# An antibody Fv against a DUF1127 protein

A glutamate sat one residue from the C-terminus of the target, a DUF1127 domain-containing protein from Rhodobacterales. It lay on a short tail at the edge of a mostly helical site that mixed acidic and hydrophobic side chains.

Target sequence: MAIASNITTTNAGAFDRIQAAFRALSERVAQYKVYRATINELQELSNRELADLGISRSMIKRLAYEAAYEH

Starting Fv: VH: EVHLVESGGALVKPGGSLKLSCAASGFSFRVFRMSWVRQTPDKRLEWVATISPYGKKKYYPDSVKGQFTISRDNAKNTLYLQMSSLKSEDTAMYYCSIPRFYGALYWGQGTSVTVSS VL: DVLMTQTPLSLPVSLGDQASISCKSSQSLVDSDGDTTLEWYLQKPGQSPKLLVYKVSNRFSGVPDRFSGSGSGTDFTLKISRVEAEDLGTYYCFQGTRYTSAFGGGTKLEIK

Modelled complex:
Amino acid sequence: MAIASNITTTNAGAFDRIQAAFRALSERVAQYKVYRATINELQELSNRELADLGISRSMIKRLAYEAAYEH
Amino acid sequence: EVHLVESGGALVKPGGSLKLSCAASGFSFRVFRMSWVRQTPDKRLEWVATISPYGKKKYYPDSVKGQFTISRDNAKNTLYLQMSSLKSEDTAMYYCSIPRFYGALYWGQGTSVTVSS
Amino acid sequence: DVLMTQTPLSLPVSLGDQASISCKSSQSLVDSDGDTTLEWYLQKPGQSPKLLVYKVSNRFSGVPDRFSGSGSGTDFTLKISRVEAEDLGTYYCFQGTRYTSAFGGGTKLEIK
């Protein structure tokens, strides 16, 4: 009774940790896709268009990182 | 060219609510942080809210925290400011802006909010 | 929480004079990249504020070279070498991070 209860609780905890790991990975993949899409969009802008926004081409990766990861 | 147009400003009674809008064009709206800034009648400028590009992070000064809510709709290129429990000290011209990365701040024309009995 | 203290609050001048506006921050404005995130804005009567200077000393596009910014750490200055009528209005210093920002109290540049 108690041993089976403990085993059941332990298995449920392991499944929860595995599901959390999959969700974390899925979020990282989604963030990376946003990162790449943002880089591609900003790279299509002319140097004048970037300057009008107060950024240079060297800032594109940082701006895309912020857009994708929002920290 | 960058273009920002605020709307929704009105005269409201104390304790009232109001939602401001900002229509954005001429740039990739979804990749930039956006902010609201207000200018009070004594000409002081105050930052009141910032929102991250996808809306996951929102920032407010203590003076309006819990009272204002910033939001955005990237499909419509529109920024919003929901204001509640309005007080006379919230009377100001409200501007939306692009707080660019260590650089220029673009401003709209502003929309006027008056909180008065 | 960064406080921006701007002096003077009012600066009467004659056309052609040099004008100097001070801005002091409560903490260093040097970010982790070594950049100093200090900007200057001018608001002319009836208009929204316009960027003049970013990163302490860089003039924004179209800003005349009679405007110059300087300073480091916590102490910053905007100078106008020869004031013209179009320079009148209220000047604000500003600092911002990706998360928060603050303005100085403003300096009204006006004719004596």

Every structure here was computed, and each change in binding reflects a model's assessment of the interface, not a measurement. The prefixes H: and L: mark the antibody's heavy and light chains, and unprefixed residues belong to the target. Numbering is sequential along each chain, not by an antibody scheme. Each variant was made from the baseline, the best design up to that point.

In the starting complex, CDR-H1 met Thr38, Glu41 and a hydrophobic patch of Leu53, Ile55 and Leu63. CDR-H2 gathered around the tail glutamate, Glu70, while CDR-H3 reached Asp52, Met59, Arg62 and Glu66. The light chain formed salt bridges with Arg62 and Glu66.

## CDR-H2 and CDR-H3, from the tail to Asp52

Variant 1 combined H:Pro53 to Val with H:Lys56 to Met and was less likely to bind, by the model. In CDR-H2, the proline had rested on Ala67, and the lysine had lain against Glu70 with a backbone hydrogen bond. The variant could not be placed with confidence, so its contacts offered no explanation.

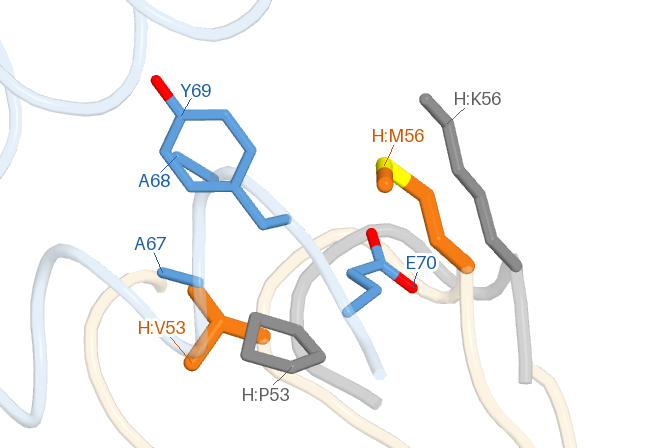
H:Pro53 to Val and H:Lys56 to Met, laid onto the earlier pose near Ala67 and Glu70, with old side chains gray, new ones orange and target residues blue. Here and below, any dashes link polar atoms that lie close in one sampled model; the text goes by what most predictions agree on, which may be fewer bonds.

Variant 2, H:Tyr106 to Asn, left the predicted likelihood of binding about the same. The CDR-H3 tyrosine had packed against Asp52 and hydrogen-bonded to its backbone, whereas the shorter asparagine only grazed it. That contact appeared dispensable, though the baseline kept its tyrosine.

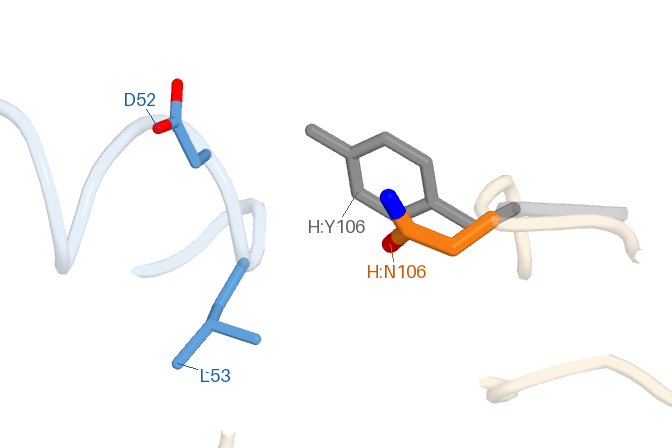
H:Tyr106 to Asn beside Asp52 and Leu53.

Variant 3 brought together H:Tyr54 to Arg, H:Arg100 to Leu and H:Phe101 to Tyr, and the model found it more likely to bind. H:Tyr54 had leaned on Val34. The arginine kept the backbone hydrogen bond to Glu70, packed against that residue, formed a salt bridge with Glu27 and hydrogen-bonded to the Ala68 backbone. In CDR-H3, H:Leu100 settled on Leu53, where arginine had made no lasting contact. H:Tyr101 stayed on Met59 and Arg62, giving up Glu66 but adding a hydrogen bond to Arg62. All three mutations entered the baseline.

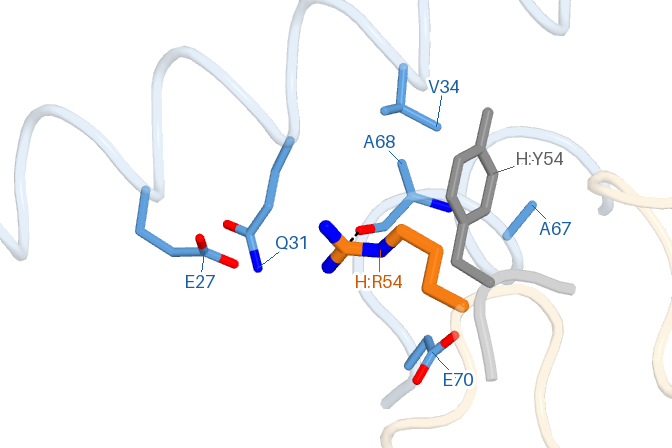
H:Tyr54 to Arg among Glu27, Val34, Ala68 and Glu70.

Variant 4 reverted H:Arg54 to Tyr, which made binding less likely in the model. The ring returned to Val34, and the links to Glu27 and Ala68 disappeared. H:Lys57 picked up Glu70, but hydrogen bonds from H:Arg30 to Thr38 and from L:Tyr99 to the His71 backbone were lost. This isolated the arginine's value, probably as a long, positive hydrogen-bond donor among acidic groups and backbone carbonyls.

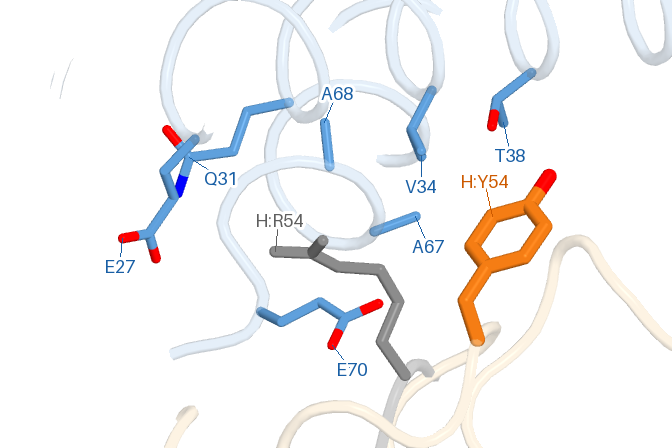
H:Arg54 to Tyr near Glu27, Val34, Ala68 and Glu70.

With H:Lys56 to Met alone, variant 5 was about as likely to bind as the baseline, by the model, and was not kept. Methionine gave up the salt bridge that the lysine now made with Glu27, and the L:Tyr99 bond to His71 also went. The packing and backbone bond at Glu70 survived, suggesting that this position did not need a charge.

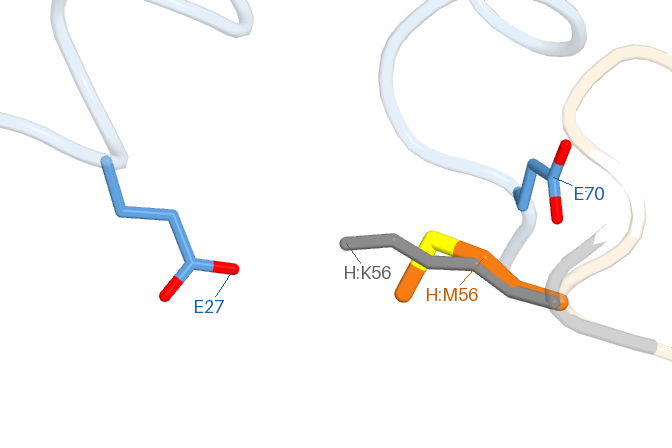
H:Lys56 to Met beside Glu27 and Glu70.

## The Thr38 and Glu41 helix and the loops around it

Variant 6 paired H:Ser28 to Thr with H:Ala104 to Arg, and the model rated it less likely to bind. The CDR-H1 serine had hydrogen-bonded to Glu41, which threonine only brushed here. Neither residue at H:104, in CDR-H3, held a steady contact. The lost bond may have mattered, but the two mutations could not be separated.

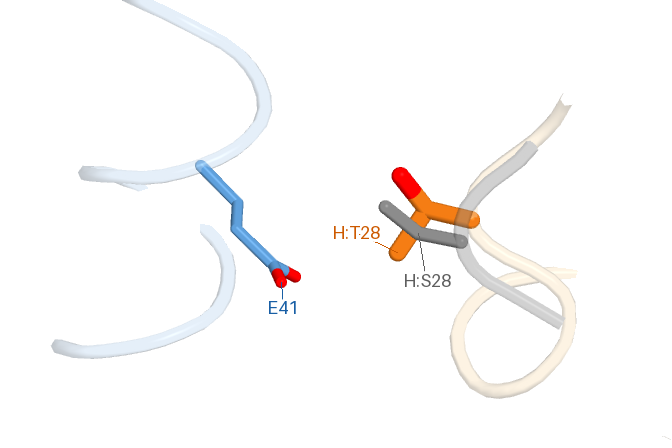
H:Ser28 to Thr next to Glu41.

In variant 7, H:Pro53 to Gln and H:Leu100 to Ile made no appreciable difference to predicted binding. Glutamine kept the proline's contact with Ala67 but not the one with Glu70, and isoleucine lay on Gly54 instead of Leu53. H:Val31 gained Leu42 while L:Tyr99 lost its bond to His71. These exchanges seemed to balance, and the baseline stood.

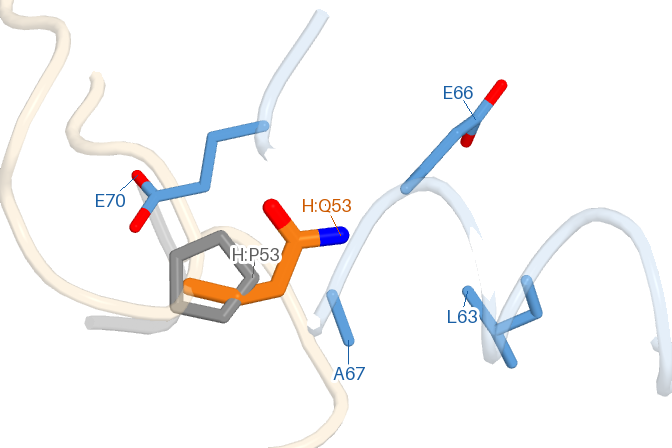
H:Pro53 to Gln near Glu66, Ala67 and Glu70.

Variant 8, H:Val31 to Gln, was far less likely to bind, according to the model. Valine had packed against Thr38, and with glutamine no reliable pose emerged. A longer, polar side chain may have fitted poorly in the space bordered by Thr38, Leu42 and Ala67.

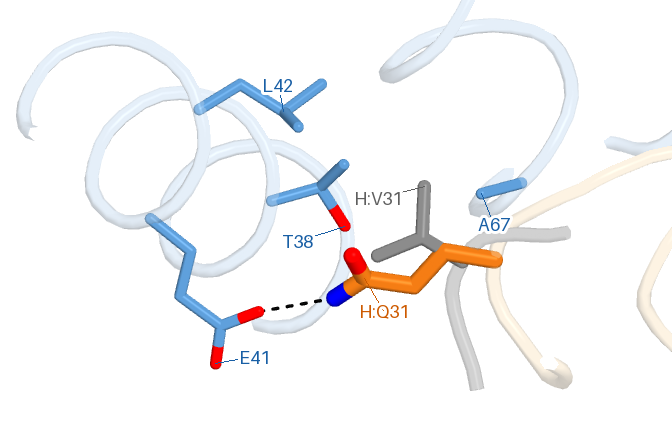
H:Val31 to Gln among Thr38, Glu41, Leu42 and Ala67.

Variant 9 carried H:Arg54 to Tyr, H:Lys56 to Arg and H:Tyr101 to Phe, and its modelled chance of binding fell. H:Tyr54 held only Val34. H:Arg56 preserved the Glu27 salt bridge and Glu70 packing but lost the backbone bond. H:Phe101 still covered Met59 and Arg62, without a hydroxyl to bond to the latter, and L:Arg98 gained His71. As variant 4 suggested, losing H:Arg54 could have been enough, and an arginine two positions along did not rescue the design.

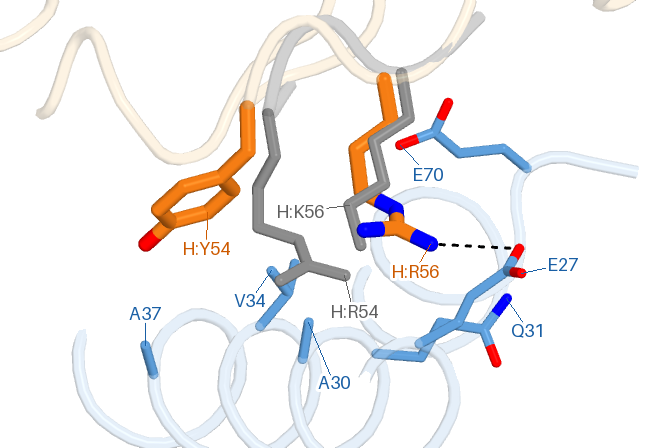
H:Arg54 to Tyr and H:Lys56 to Arg near Glu27, Val34 and Glu70, with the old binder laid onto the new pose.

H:Arg30 to Ser, in variant 10, left the Fv less likely to bind, by the model. The arginine had tied CDR-H1 to the helix through a hydrogen bond to Thr38 and a salt bridge with Glu41. The serine variant had no dependable pose, plausibly because a short, neutral side chain could not make both links.

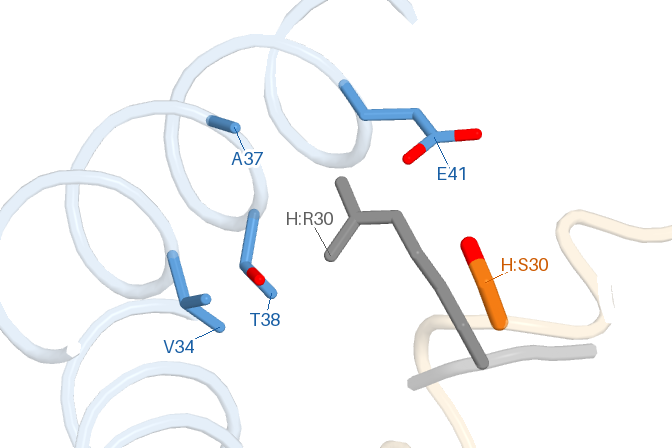
H:Arg30 to Ser facing Val34, Ala37, Thr38 and Glu41.

Variant 11 joined H:Val31 to Ala, H:Pro53 to Phe and L:Asp35 to Leu, and the model judged binding less likely. Alanine only skimmed Thr38, Leu42 and Ala67. Phenylalanine kept Ala67 but traded Glu70 for Glu66, and the CDR-L1 leucine lost the aspartate's faint contact with Arg62. Also gone were H:Ser52's packing on Glu70, the salt bridge from L:Asp33 to Arg62 and the L:Tyr99 bond to His71. No single mutation could be blamed, and the baseline remained variant 3.

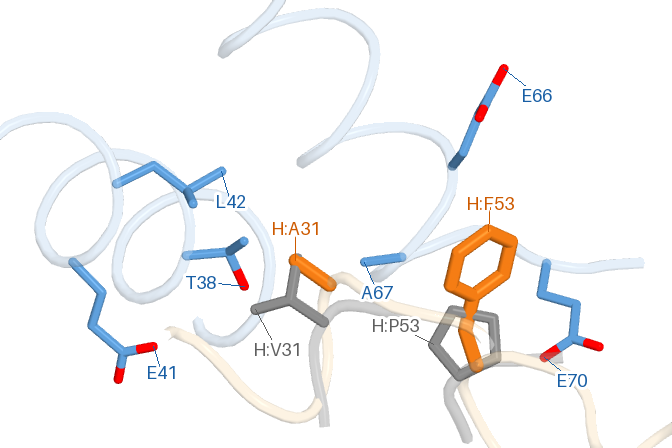
H:Val31 to Ala and H:Pro53 to Phe near Thr38, Leu42, Glu66 and Ala67.

## The Leu53 and Gly54 turn and the C-terminal helix

Variant 12 combined H:Ser28 to Thr with H:Tyr102 to Asn and came out more likely to bind in the model. Threonine retained the hydrogen bond to Glu41, and asparagine sat on Gly54 as the tyrosine had, but the pose shifted. H:Arg54 gained packing on Ala67 and Ala68, and H:Tyr101 formed a backbone-to-backbone hydrogen bond with Leu53. H:Val31 left Thr38, H:Pro53 left Ala67, and L:Asp33 lost its salt bridge. A smaller residue against the glycine may have let CDR-H3 sit closer, although neither mutation was tested alone. Both were carried forward.

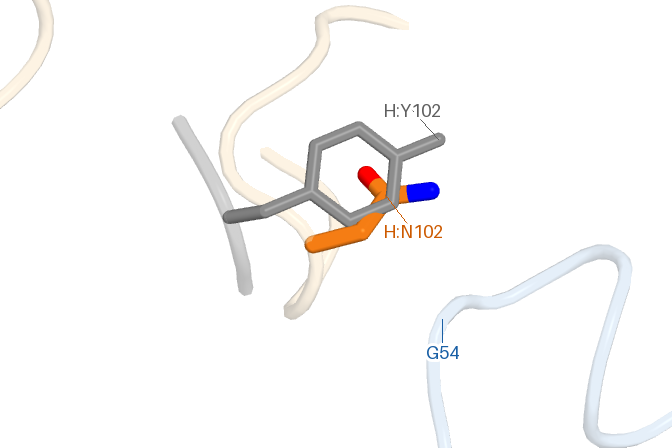
H:Tyr102 to Asn beside Gly54, with the old binder laid onto the new pose.

Variant 13, with H:Arg54 to His and H:Asn102 to Ser, was far less likely to bind, by the model. Histidine packed on Ala67, bonded to its backbone and kept the backbone bond to Glu70, but lost the arginine's hold on Ala68 and its packing on Glu70. Serine scarcely reached Gly54. The bonds from H:Thr28 to Glu41 and from H:Tyr101 to Leu53 vanished too, suggesting that the two shorter side chains together loosened the whole arrangement.

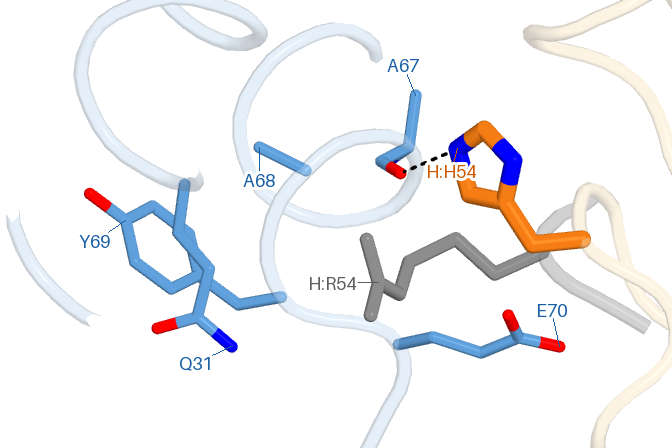
H:Arg54 to His near Ala67, Ala68, Tyr69 and Glu70.

H:Ala104 to Arg, alone in variant 14, raised the modelled likelihood of binding and joined the baseline. Like alanine, the arginine made no steady contact with the target. Elsewhere, H:Arg54 gained Tyr69 and H:Lys56 lost its backbone bond to Glu70. The contacts did not explain the gain, and an indirect effect on CDR-H3 was only a possibility. Both mutations of variant 6 had now been accepted in a different background.

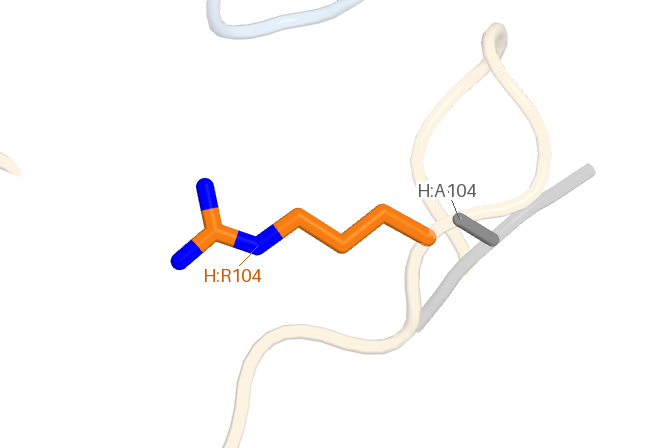
H:Ala104 to Arg, with no target residue close enough to be drawn.

Variant 15 introduced H:Arg54 to Met and H:Lys57 to Asp, and by the model it was less likely to bind. The arginine had run along Ala67 through Glu70, with hydrogen bonds at Glu70, whereas methionine merely packed on Ala67 and Glu70. Aspartate lost the lysine's light touch on Glu70 and His71. Removing two positive charges and adding a negative one probably suited the acidic tail poorly.

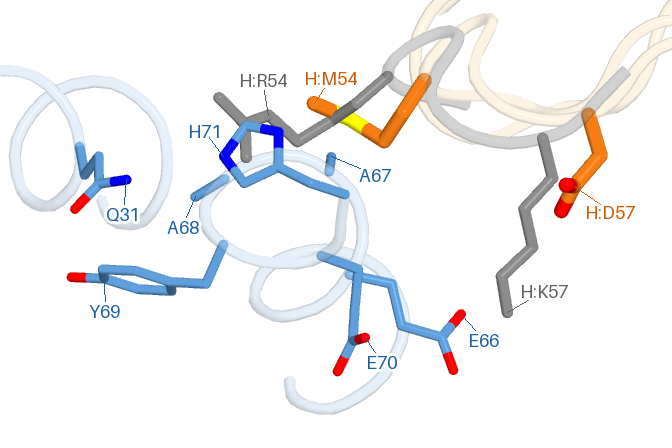
H:Arg54 to Met and H:Lys57 to Asp along the stretch from Glu66 to His71.

H:Phe32 to Tyr and H:Leu100 to Val, together in variant 16, made binding far less likely in the model. Both original side chains had packed on Leu53, one from CDR-H1 and one from CDR-H3, and the variant gave no trustworthy pose. An added hydroxyl in a hydrophobic patch, a shortened side chain, or both may have spoiled the fit.

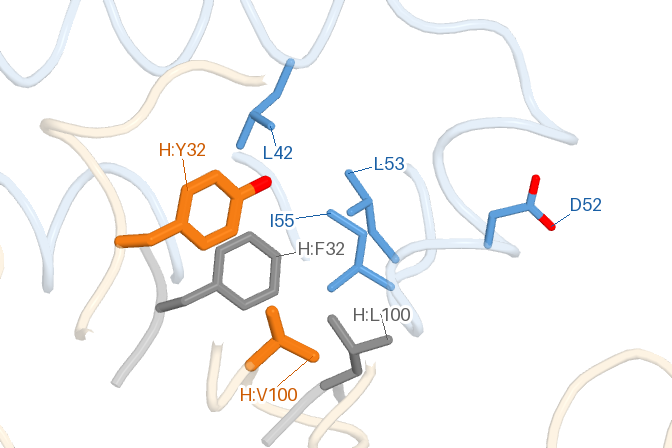
H:Phe32 to Tyr and H:Leu100 to Val around Leu42, Asp52, Leu53 and Ile55.

## CDR-H1, CDR-H3 and CDR-H2 across the site

Variant 17 combined H:Arg30 to Thr with H:Leu100 to Gln, and the model found it far less likely to bind. Threonine abandoned Thr38 and Glu41 and just grazed Ala67. Glutamine replaced packing on Leu53 with a hydrogen bond to its backbone. H:Thr28 lost Glu41, H:Arg54 lost Tyr69, and H:Tyr101 lost its bond to Leu53. Restored contacts at H:Val31, H:Pro53 and H:Lys56 did not compensate. The result agreed with variant 10 on H:Arg30, though the glutamine may have shared the blame.

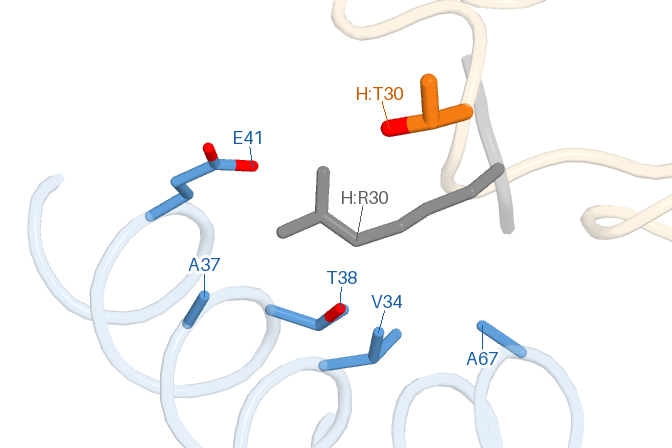
H:Arg30 to Thr near Thr38, Glu41 and Ala67.

Variant 18 made H:Pro53 to Val and H:Lys56 to Met, and was more likely to bind, by the model. The proline had by now almost lost touch with Glu70. Valine packed on Glu66 and Glu70 and made a backbone hydrogen bond to Glu70, perhaps through the amide hydrogen that proline lacks. Methionine kept the lysine's packing on Glu70 and added His71. Both were kept. The same pair had lost ground in variant 1, so its value apparently depended on the intervening mutations.

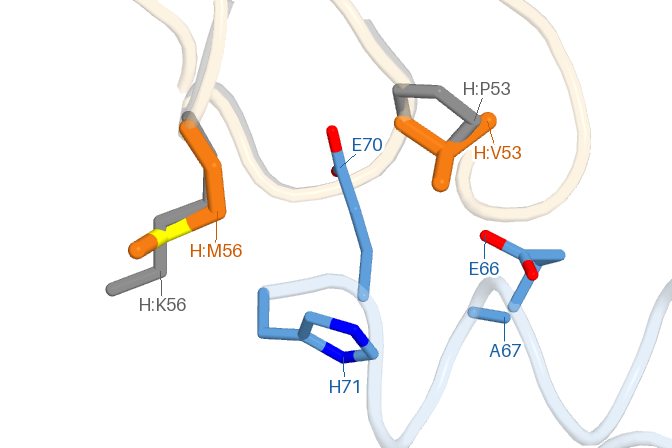
H:Pro53 to Val and H:Lys56 to Met near Glu66, Ala67, Glu70 and His71.

## What the predictions favored

Variant 18 was the best design overall, with a confidently modelled interface and a far higher predicted likelihood of binding than the start. It carried H:Thr28, H:Val53, H:Arg54, H:Met56, H:Leu100, H:Tyr101, H:Asn102 and H:Arg104.

Final Fv: VH: EVHLVESGGALVKPGGSLKLSCAASGFTFRVFRMSWVRQTPDKRLEWVATISVRGMKKYYPDSVKGQFTISRDNAKNTLYLQMSSLKSEDTAMYYCSIPLYNGRLYWGQGTSVTVSS VL: DVLMTQTPLSLPVSLGDQASISCKSSQSLVDSDGDTTLEWYLQKPGQSPKLLVYKVSNRFSGVPDRFSGSGSGTDFTLKISRVEAEDLGTYYCFQGTRYTSAFGGGTKLEIK

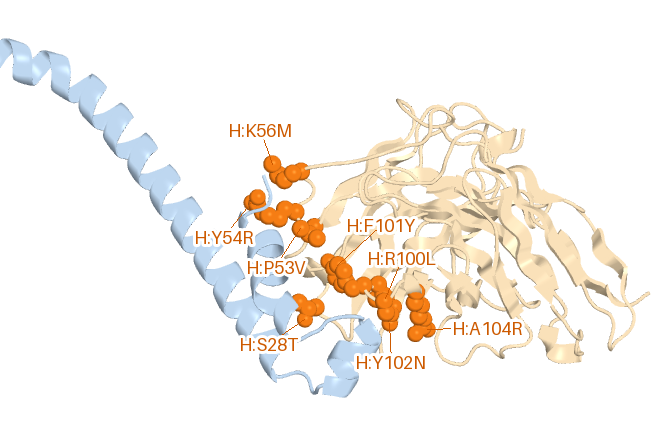
The final complex, with the target pale blue, the binder pale orange and the side chains that differ from the start as orange spheres.

The predictions favored a heavy-chain grip on three regions. Along Ala67 through His71, they preferred arginine at H:54, with its reach and its hydrogen bonds to the target's backbone. H:Ser52 bonded to Glu70, and in the later pose valine at H:53 and methionine at H:56 packed around it. At Thr38 and Glu41, they favored arginine at H:30 beside a small hydroxyl-bearing residue at H:28. A compact, nonpolar valine suited H:31, ending against Leu63.

Around Leu53, the favored arrangement was hydrophobic, with H:Phe32 and H:Leu100 on the leucine and H:Tyr101 spanning Gly54, Ile55, Met59 and Leu63. H:Asn102 lay on Gly54 and bonded to the Asp52 backbone. Arginine at H:104 helped in the later pose without a steady contact of its own.

The predictions argued against replacing H:Arg54, shortening H:Arg30 or putting glutamine at H:31. Within combined mutations, they also disfavored added polarity around Leu53 and an acid near Glu70. Several preferences depended on the background, so a mutation rejected in one design could still be favored after its neighbors changed.